The target is a putative tail fiber assembly protein from Enterobacterales, or possibly one domain of it: MVRSQKCELMKTPFTSAQWQQQAGYEKQHLMGVAKEHIASLQYAVDLKMATDEEQAALAEWKKYCVLLNRVDCSAAPDIQWPELPS

The starting binder is a nanobody of 125 residues: QVQLQESGGGLVQAGGSLRLSCAASGRTDSTSFMGWFRQAPGKEREFVATINWFLGLPYYTDSVKGRFTISRDNAKNTVYLQMNSLKPDDTAVYYCAAMRYPRRDIDEAEAYDYWGQGTQVTVSS

In silico complex, binder last:
Amino acid sequence: MVRSQKCELMKTPFTSAQWQQQAGYEKQHLMGVAKEHIASLQYAVDLKMATDEEQAALAEWKKYCVLLNRVDCSAAPDIQWPELPS
Amino acid sequence: QVQLQESGGGLVQAGGSLRLSCAASGRTDSTSFMGWFRQAPGKEREFVATINWFLGLPYYTDSVKGRFTISRDNAKNTVYLQMNSLKPDDTAVYYCAAMRYPRRDIDEAEAYDYWGQGTQVTVSS
Repeated sequence: MVRSQKCELMKTPFTSAQWQQQAGYEKQHLMGVAKEHIASLQYAVDLKMATDEEQAALAEWKKYCVLLNRVDCSAAPDIQWPELPS
Repeated sequence: QVQLQESGGGLVQAGGSLRLSCAASGRTDSTSFMGWFRQAPGKEREFVATINWFLGLPYYTDSVKGRFTISRDNAKNTVYLQMNSLKPDDTAVYYCAAMRYPRRDIDEAEAYDYWGQGTQVTVSS
């Protein structure tokens, strides 16, 4: 009896290259999201108009960007993605 | 965080077709897969189909291959399930599900973080 193909593929239908490509697109997308948030908050901080909440949000988005940039897409799909700021 | 809204369910005769839609709203920025599970009365929820969001690559359970087609519209944050050649065995509540970050087990419900409320599909003989 032939064994299930799912067992031989480690329960994944995609190649290592496809997983890495998907991770690359996701990283690029999330970097863009972070940059948009940072750009809008940075004006408020630079002009000394930011609320405490906006200052904290800017710091969180900058931290997110640093962590996201360190994501190694060659490890896909076994990547520990940083959490999006709230 | 992410809200999923299914539509398109209904009653159809065997051999007929239906098209399900699932629109995502909220914080959809990290969605990596969106797909469909179904649950018939007295049975466990089972995987139907999913689509890799960025690559557009679909994956199907064996019993629906050749009959169902999953597709996506990135601009609308919407996934579709075109169901052709429907059989009474396809009768179930169909649930839309979304996965935040990619994981290997794309056919396991535990890998999906967000769920819709379900839409009933009934296939009569």

The site combines a helical surface, running from target Q18 to V33, with two loop regions, one around P13 and F14 and the other from P77 to P85. The binder meets it with all three variable loops, CDR1, CDR2 and CDR3. Numbering is sequential along each chain and follows no antibody scheme. All structures and shifts in binding described here come from computation, not experiment.

## Step 1: S32→K and L55→S

Binder S32, in CDR1, grazes target Q22 and E26, while L55, in CDR2, rests against target Q18, Q21, Q22 and Y25. The pair is a large predicted loss for binding, and the starting design stands. No reliable pose emerges. Serine may be too small to cover the helix as leucine does, or lysine may crowd the interface.

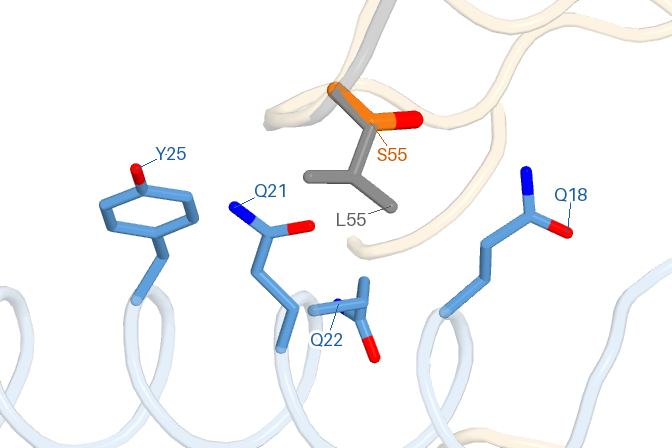
L55→S, laid onto the earlier pose beside target Q18, Q21, Q22 and Y25, with the old side chain gray, the new one orange and target residues blue. Only one of the repeated predictions is pictured each time, with dashes for its possible hydrogen bonds; some don't hold up in repeat predictions, and the text doesn't count them.

## Step 2: N52→E and Y101→W

Binder N52, in CDR2, lightly touches target F14 and Q22. Y101, in CDR3, lies against target W81 and hydrogen-bonds to the P82 backbone. In summary, the predicted effect is neutral, and neither change is kept. Glutamate hydrogen-bonds to target Q22, and tryptophan touches L30 and W81. However, the bond to P82 disappears, as does binder L55's contact with target Q18, so gains and losses may cancel.

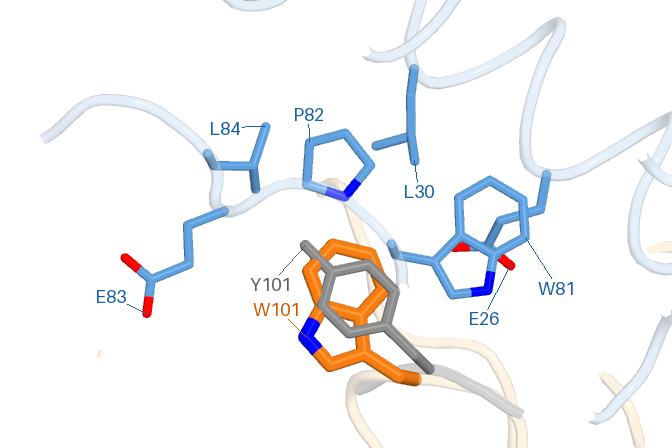
Y101→W among target L30, W81, P82 and L84.

## Step 3: L57→N and E108→W

Binder L57, in CDR2, sits against target F14 and Q18, and E108, in CDR3, brushes target K11. Against the best design so far, the variant is at a large predicted disadvantage and is dropped. Its placement is uncertain. Polar asparagine is probably a poor partner for the ring of target F14, though the bulky tryptophan could also be responsible.

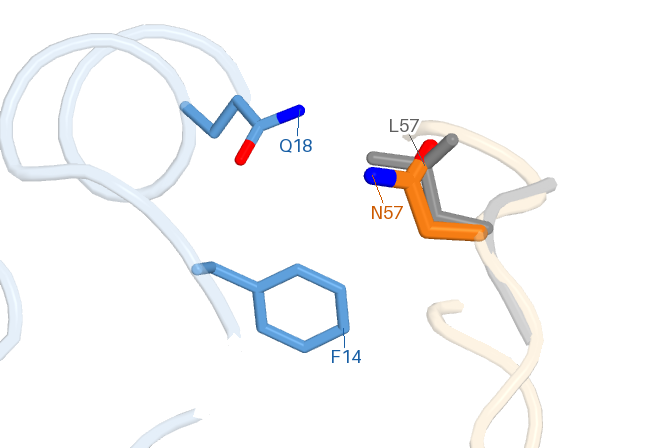
L57→N, laid onto the earlier pose near target F14 and Q18.

## Step 4: P102→I and I106→F

Both changes fall in CDR3, where binder P102 contacts target Q22 and W81, and I106 contacts target P13 and F14. Together they are a predicted gain for binding, and both are carried forward.

Isoleucine reaches target W19, Q22, A23, E26 and P77, and its backbone hydrogen-bonds to E26. Unlike proline, it has an amide hydrogen to donate. Phenylalanine keeps the old contacts and adds target W19. Fuller burial of this largely nonpolar surface probably explains the gain, which cannot be divided between the two changes.

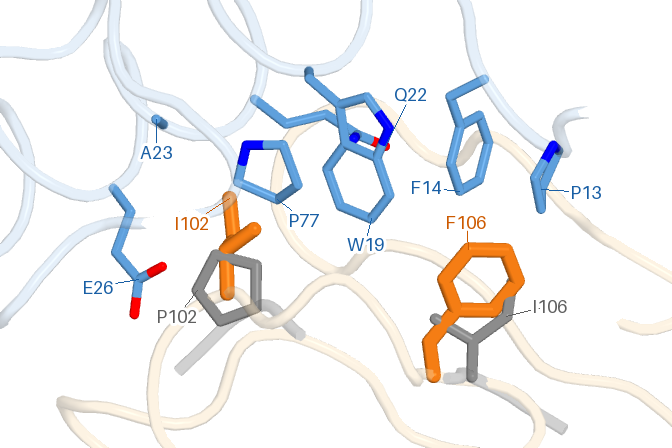
P102→I and I106→F with target P13, F14, W19, Q22, A23, E26 and P77.

## Step 5: D29→Y and W53→R

Binder D29, in CDR1, touches target V33 and hydrogen-bonds through its backbone to H29. W53, in CDR2, has no lasting target contact. The computed verdict is a neutral change, so the step 4 design remains. Tyrosine adds target H37 and L84, arginine skims target H29, and binder S32 gains a hydrogen bond to target E26. Binder I102 loses its side-chain contacts with target E26 and P77, perhaps offsetting these additions.

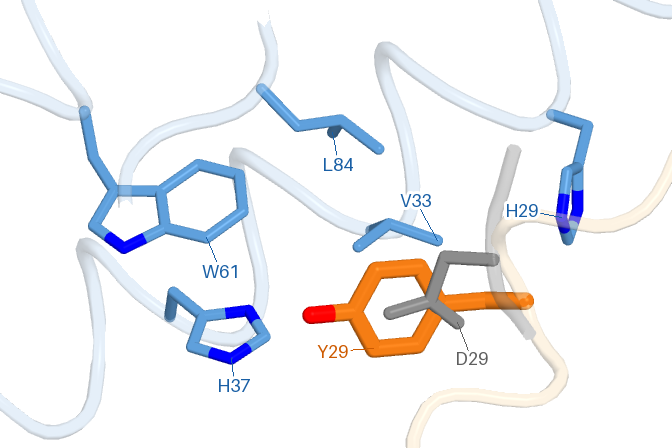
D29→Y near target H29, V33, H37 and L84.

## Step 6: D29→Y and T31→I

Binder D29, which meets target H29 and V33, again becomes tyrosine, now with a change at T31, a CDR1 residue without steady contact. The predicted advantage lies with the best design so far, which is retained. Tyrosine touches target H29, V33 and L84, while isoleucine finds no partner. Binder Y101 loses its current contact with target L30 and hydrogen bond to the L84 backbone, suggesting that tyrosine disturbs the neighbouring CDR3.

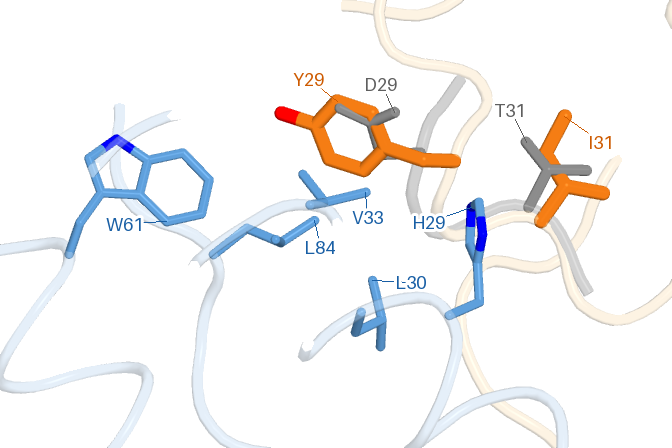
D29→Y and T31→I near target H29, L30, V33 and L84.

## Step 7: R27→K and L55→E

Binder R27, in CDR1, hydrogen-bonds to the backbone of target P85, and L55 now covers target Q21, Q22 and Y25. These changes amount to a large predicted loss and are discarded. The complex cannot be modelled with confidence. As in step 1, a polar residue replaces L55, suggesting a need for nonpolar coverage here, although lysine may also miss arginine's bond.

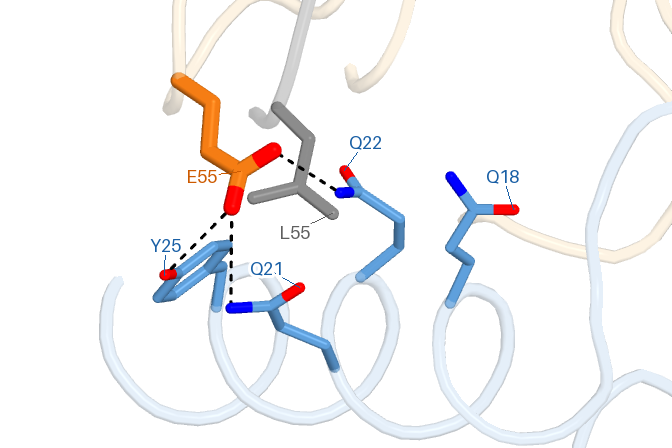
L55→E beside target Q18, Q21, Q22 and Y25.

## Step 8: S30→G and I102→A

Binder S30, in CDR1, grazes target E26, L30 and L84, whereas I102 is surrounded by target W19, Q22, A23, E26 and P77. The overall prediction is a setback, and the variant is set aside. Glycine remains marginal, and alanine retains only target W19, without the backbone bond to E26. The salt bridge from binder R100 to target E83 also goes. A methyl group probably underfills the space that isoleucine occupies.

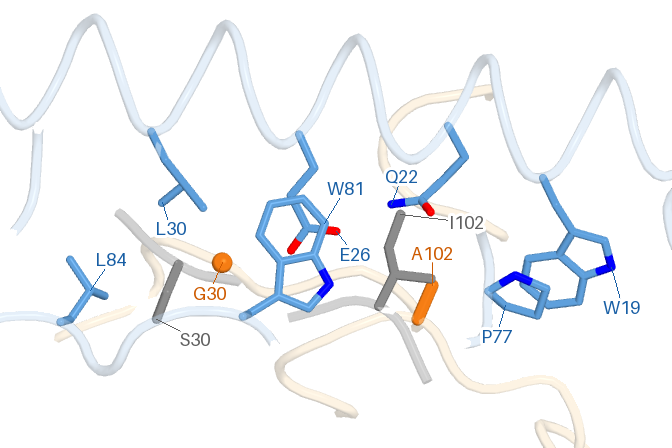
I102→A and S30→G with target W19, Q22, E26, L30 and P77.

## Step 9: F54→W and F106→R

Binder F54, in CDR2, lies along target Y25, E26 and H29, and F106 covers target P13, F14 and W19. Compared with the variant, the best design so far holds a large predicted advantage and stays. No dependable pose is found. Arginine would bring charge to a nonpolar patch, and tryptophan may be too broad for its place on the helix.

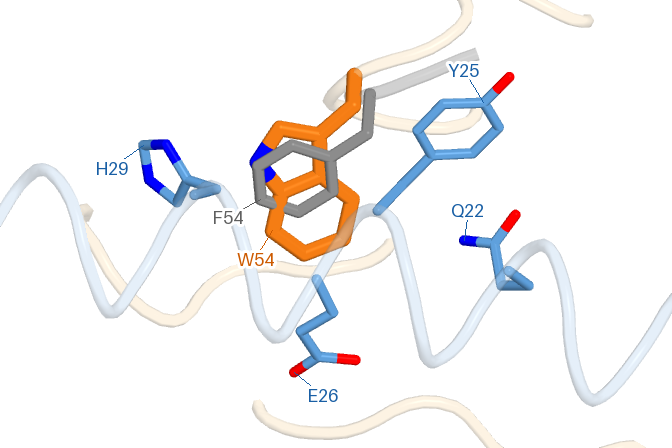
F54→W beside target Q22, Y25, E26 and H29.

## Step 10: N52→Y and R103→F

In the current design, binder N52 touches and hydrogen-bonds to target Q22, while R103, in CDR3, brushes target W19 and P77. The two aromatic replacements are a large predicted loss for binding and are not adopted. The binder has no clear placement. Since position 52 accepts glutamate in step 2, tyrosine's rigid bulk may be the difficulty, though the change at 103 could matter as much.

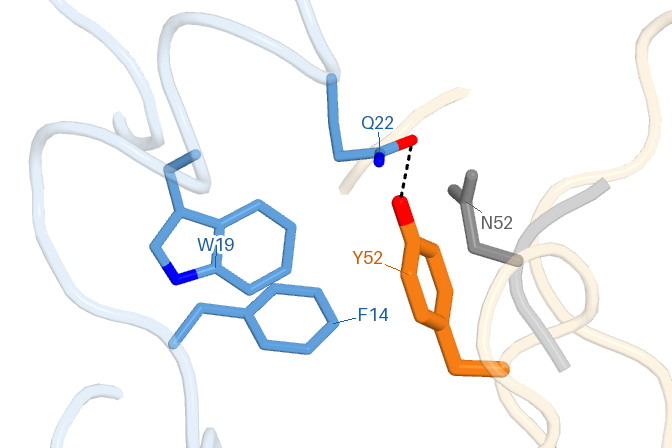
N52→Y near target F14, W19 and Q22.

## Step 11: L57→Y and R104→P

Binder L57 now contacts target F14, Q18 and Q22. R104, in CDR3, rests on target P77 and forms a salt bridge with D78. The computed outcome is a severe setback, leaving the step 4 design in place. Without a trustworthy pose, the cause is open: proline removes the positive charge and constrains the loop, while tyrosine may not fit leucine's space.

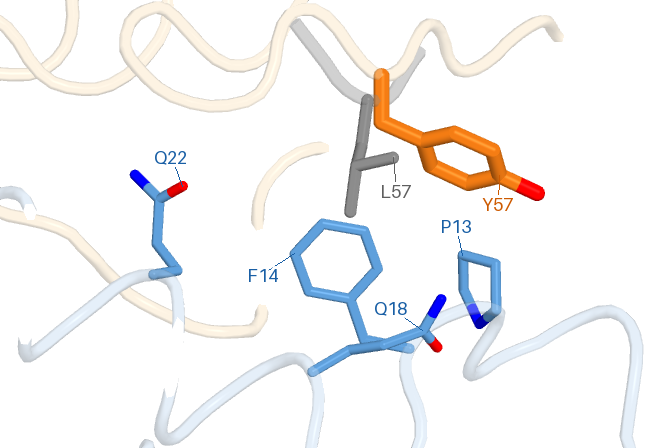
L57→Y near target P13, F14, Q18 and Q22.

## Step 12: Y101→G and I102→L

Binder Y101 contacts target L30 and W81 and hydrogen-bonds to the backbones of P82 and L84. Its neighbour I102 sits between the target helix and P77. The predicted comparison strongly favors the best design so far, which is kept. The variant has no well-defined pose. Losing the ring seems the likelier cause, since tryptophan is tolerated at 101, but leucine's different branching is not tested alone.

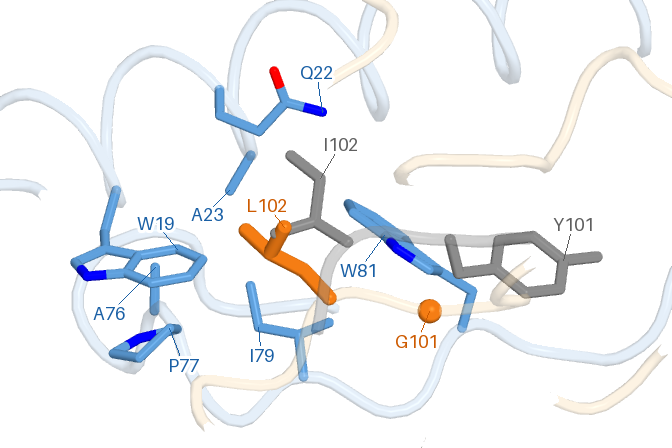
I102→L and Y101→G near target W19, Q22, A23, P77 and W81.

## Step 13: S30→F and F33→L

In CDR1, binder S30 only skims target E26, L30 and L84, while F33 lies against target F14 and W19. This pair is a large predicted loss and is not carried forward. The new phenylalanine touches target L30, V33 and L84, but leucine makes no lasting contact, and binder R100 loses its bridge to target E83. Added contact at the edge apparently cannot replace a ring against the target's aromatic patch.

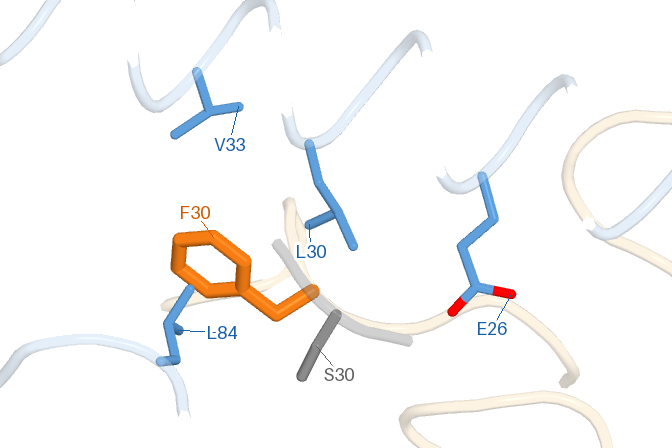
S30→F among target E26, L30, V33 and L84.

## Step 14: L57→Q and F106→P

Binder L57 and F106 both touch target F14, the former also reaching Q18 and Q22 and the latter P13 and W19. In sum, the changes are a major predicted setback, and both are dropped. No convincing pose results. Polar glutamine and compact proline would each reduce the nonpolar cover of target F14.

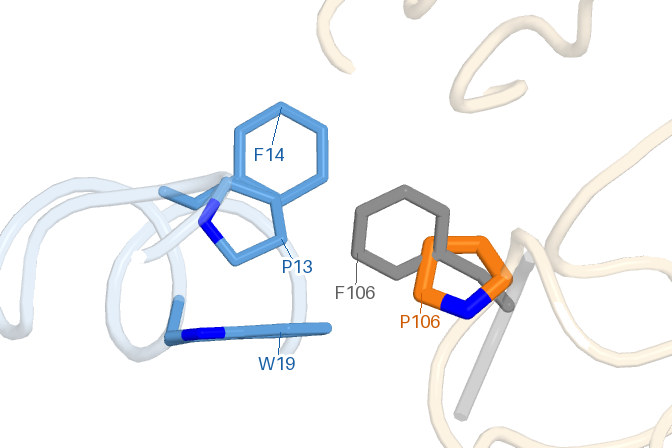
F106→P, laid onto the earlier pose near target P13, F14 and W19.

## Step 15: N52→S and W53→R

Binder N52 hydrogen-bonds to target Q22, and the adjacent W53 has no steady partner. Against the best design so far, the predicted advantage goes to the variant, and both changes are carried forward.

Serine preserves the bond to target Q22 with a smaller side chain, and arginine settles against target H29. Binder L55 gains a backbone hydrogen bond to target Q22, and binder S32 bonds to target E26, although a few contacts elsewhere lapse. CDR2 may now sit more snugly on the helix. Because W53→R also appears in the neutral step 5, neither change can be credited alone.

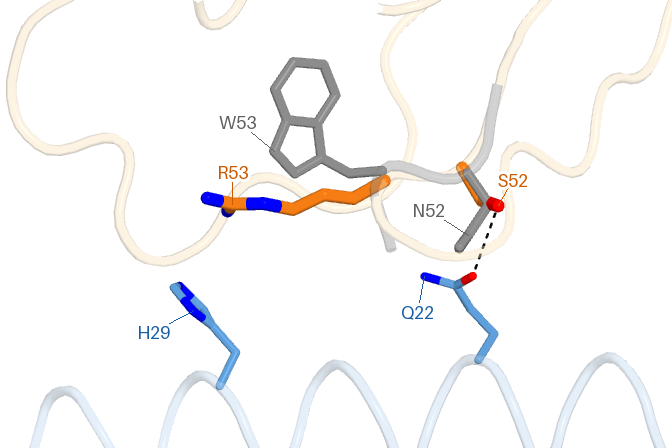
N52→S and W53→R with target Q22 and H29.

## Step 16: D29→Y and E108→K

Binder D29 still meets target H29 and V33, while E108 now has no regular target contact. The combination is a predicted loss for binding, so the step 15 design stands. Tyrosine again adds target L84, lysine contacts nothing, and binder I102 loses target P77. All three variants with Y29 shed some CDR3 contact, which may be why its extra surface brings no predicted benefit.

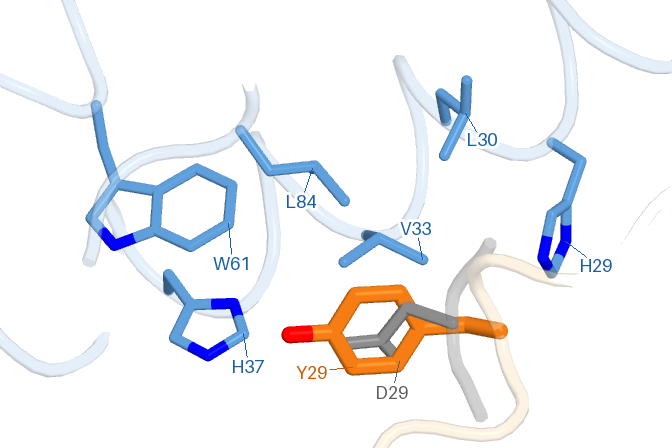
D29→Y near target H29, L30, V33 and L84.

## Step 17: L57→R and R104→N

Binder L57 rests against target F14 and Q18, and R104 touches target P77 while pairing with D78. The modelled result is a large setback, and neither change is retained. The binder cannot be placed reliably. Asparagine cannot form the salt bridge, and arginine puts a charge beside target F14; either could account for the result.

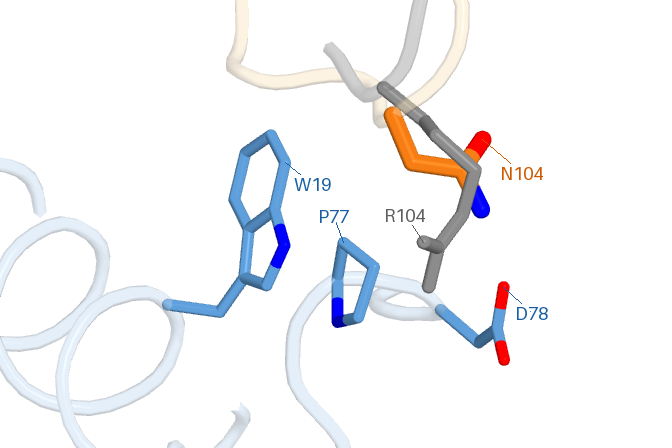
R104→N near target W19, P77 and D78.

## Step 18: L57→T and P58→M

In CDR2, binder L57 contacts target F14 and Q18, and P58 just reaches F14. The best design so far has a large predicted advantage over this variant and remains. Threonine keeps only target F14, methionine has no steady contact, and binder F106 loses target F14. A shorter side chain and the loss of proline's rigidity may together loosen the fit around this patch.

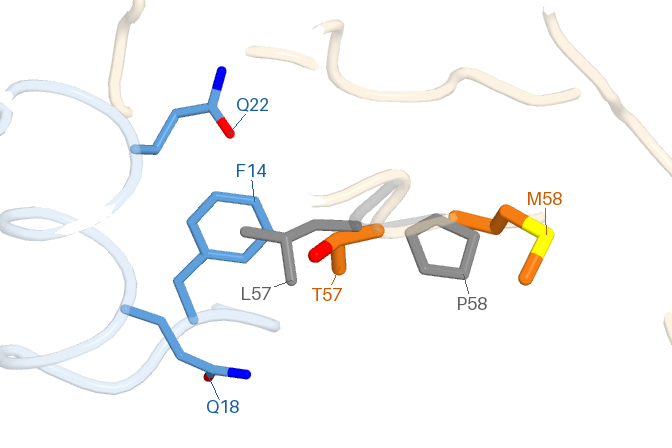
L57→T and P58→M near target F14, Q18 and Q22.

## The resulting design

The best design overall is that of step 15, carrying N52→S, W53→R, P102→I and I106→F: QVQLQESGGGLVQAGGSLRLSCAASGRTDSTSFMGWFRQAPGKEREFVATISRFLGLPYYTDSVKGRFTISRDNAKNTVYLQMNSLKPDDTAVYYCAAMRYIRRDFDEAEAYDYWGQGTQVTVSS

It is predicted to bind far better than the starting design, although its modelled interface is only moderately confident.

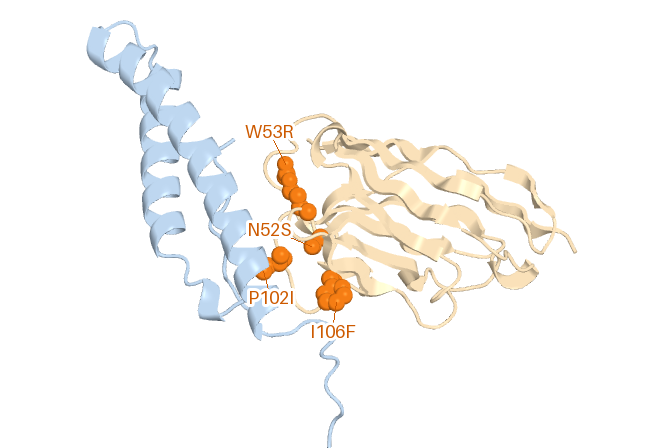
The final complex, with the target pale blue, the binder pale orange and side chains that differ from the start as orange spheres.

## What the target wants from a binder

Because every step pairs two changes, preferences at single positions are inferences. The predictions favor nonpolar cover of target P13, F14 and W19, supplied by binder F33, L57, Y59 and F106. They also favor isoleucine at binder 102, between the target helix and P77, and an aromatic residue at 101 against target L30 and W81.

Along the helix, the favored arrangement has binder F54 and L55 against target Y25, serines at 32 and 52 bonding to target E26 and Q22, and R53 beside target H29. At the margins, binder R27 bonds to the backbone of target P85, and binder R104 and D107 form salt bridges with target D78 and K11, respectively.

The predictions argue against polar replacements for binder L55, charge or proline at 106, very small residues at 101 and 102, and removal of F33 or R104. Every variant that replaces L57 fares far worse. Extra bulk at binder 29 or 30 adds contacts, but never improves predicted binding in the combinations tried.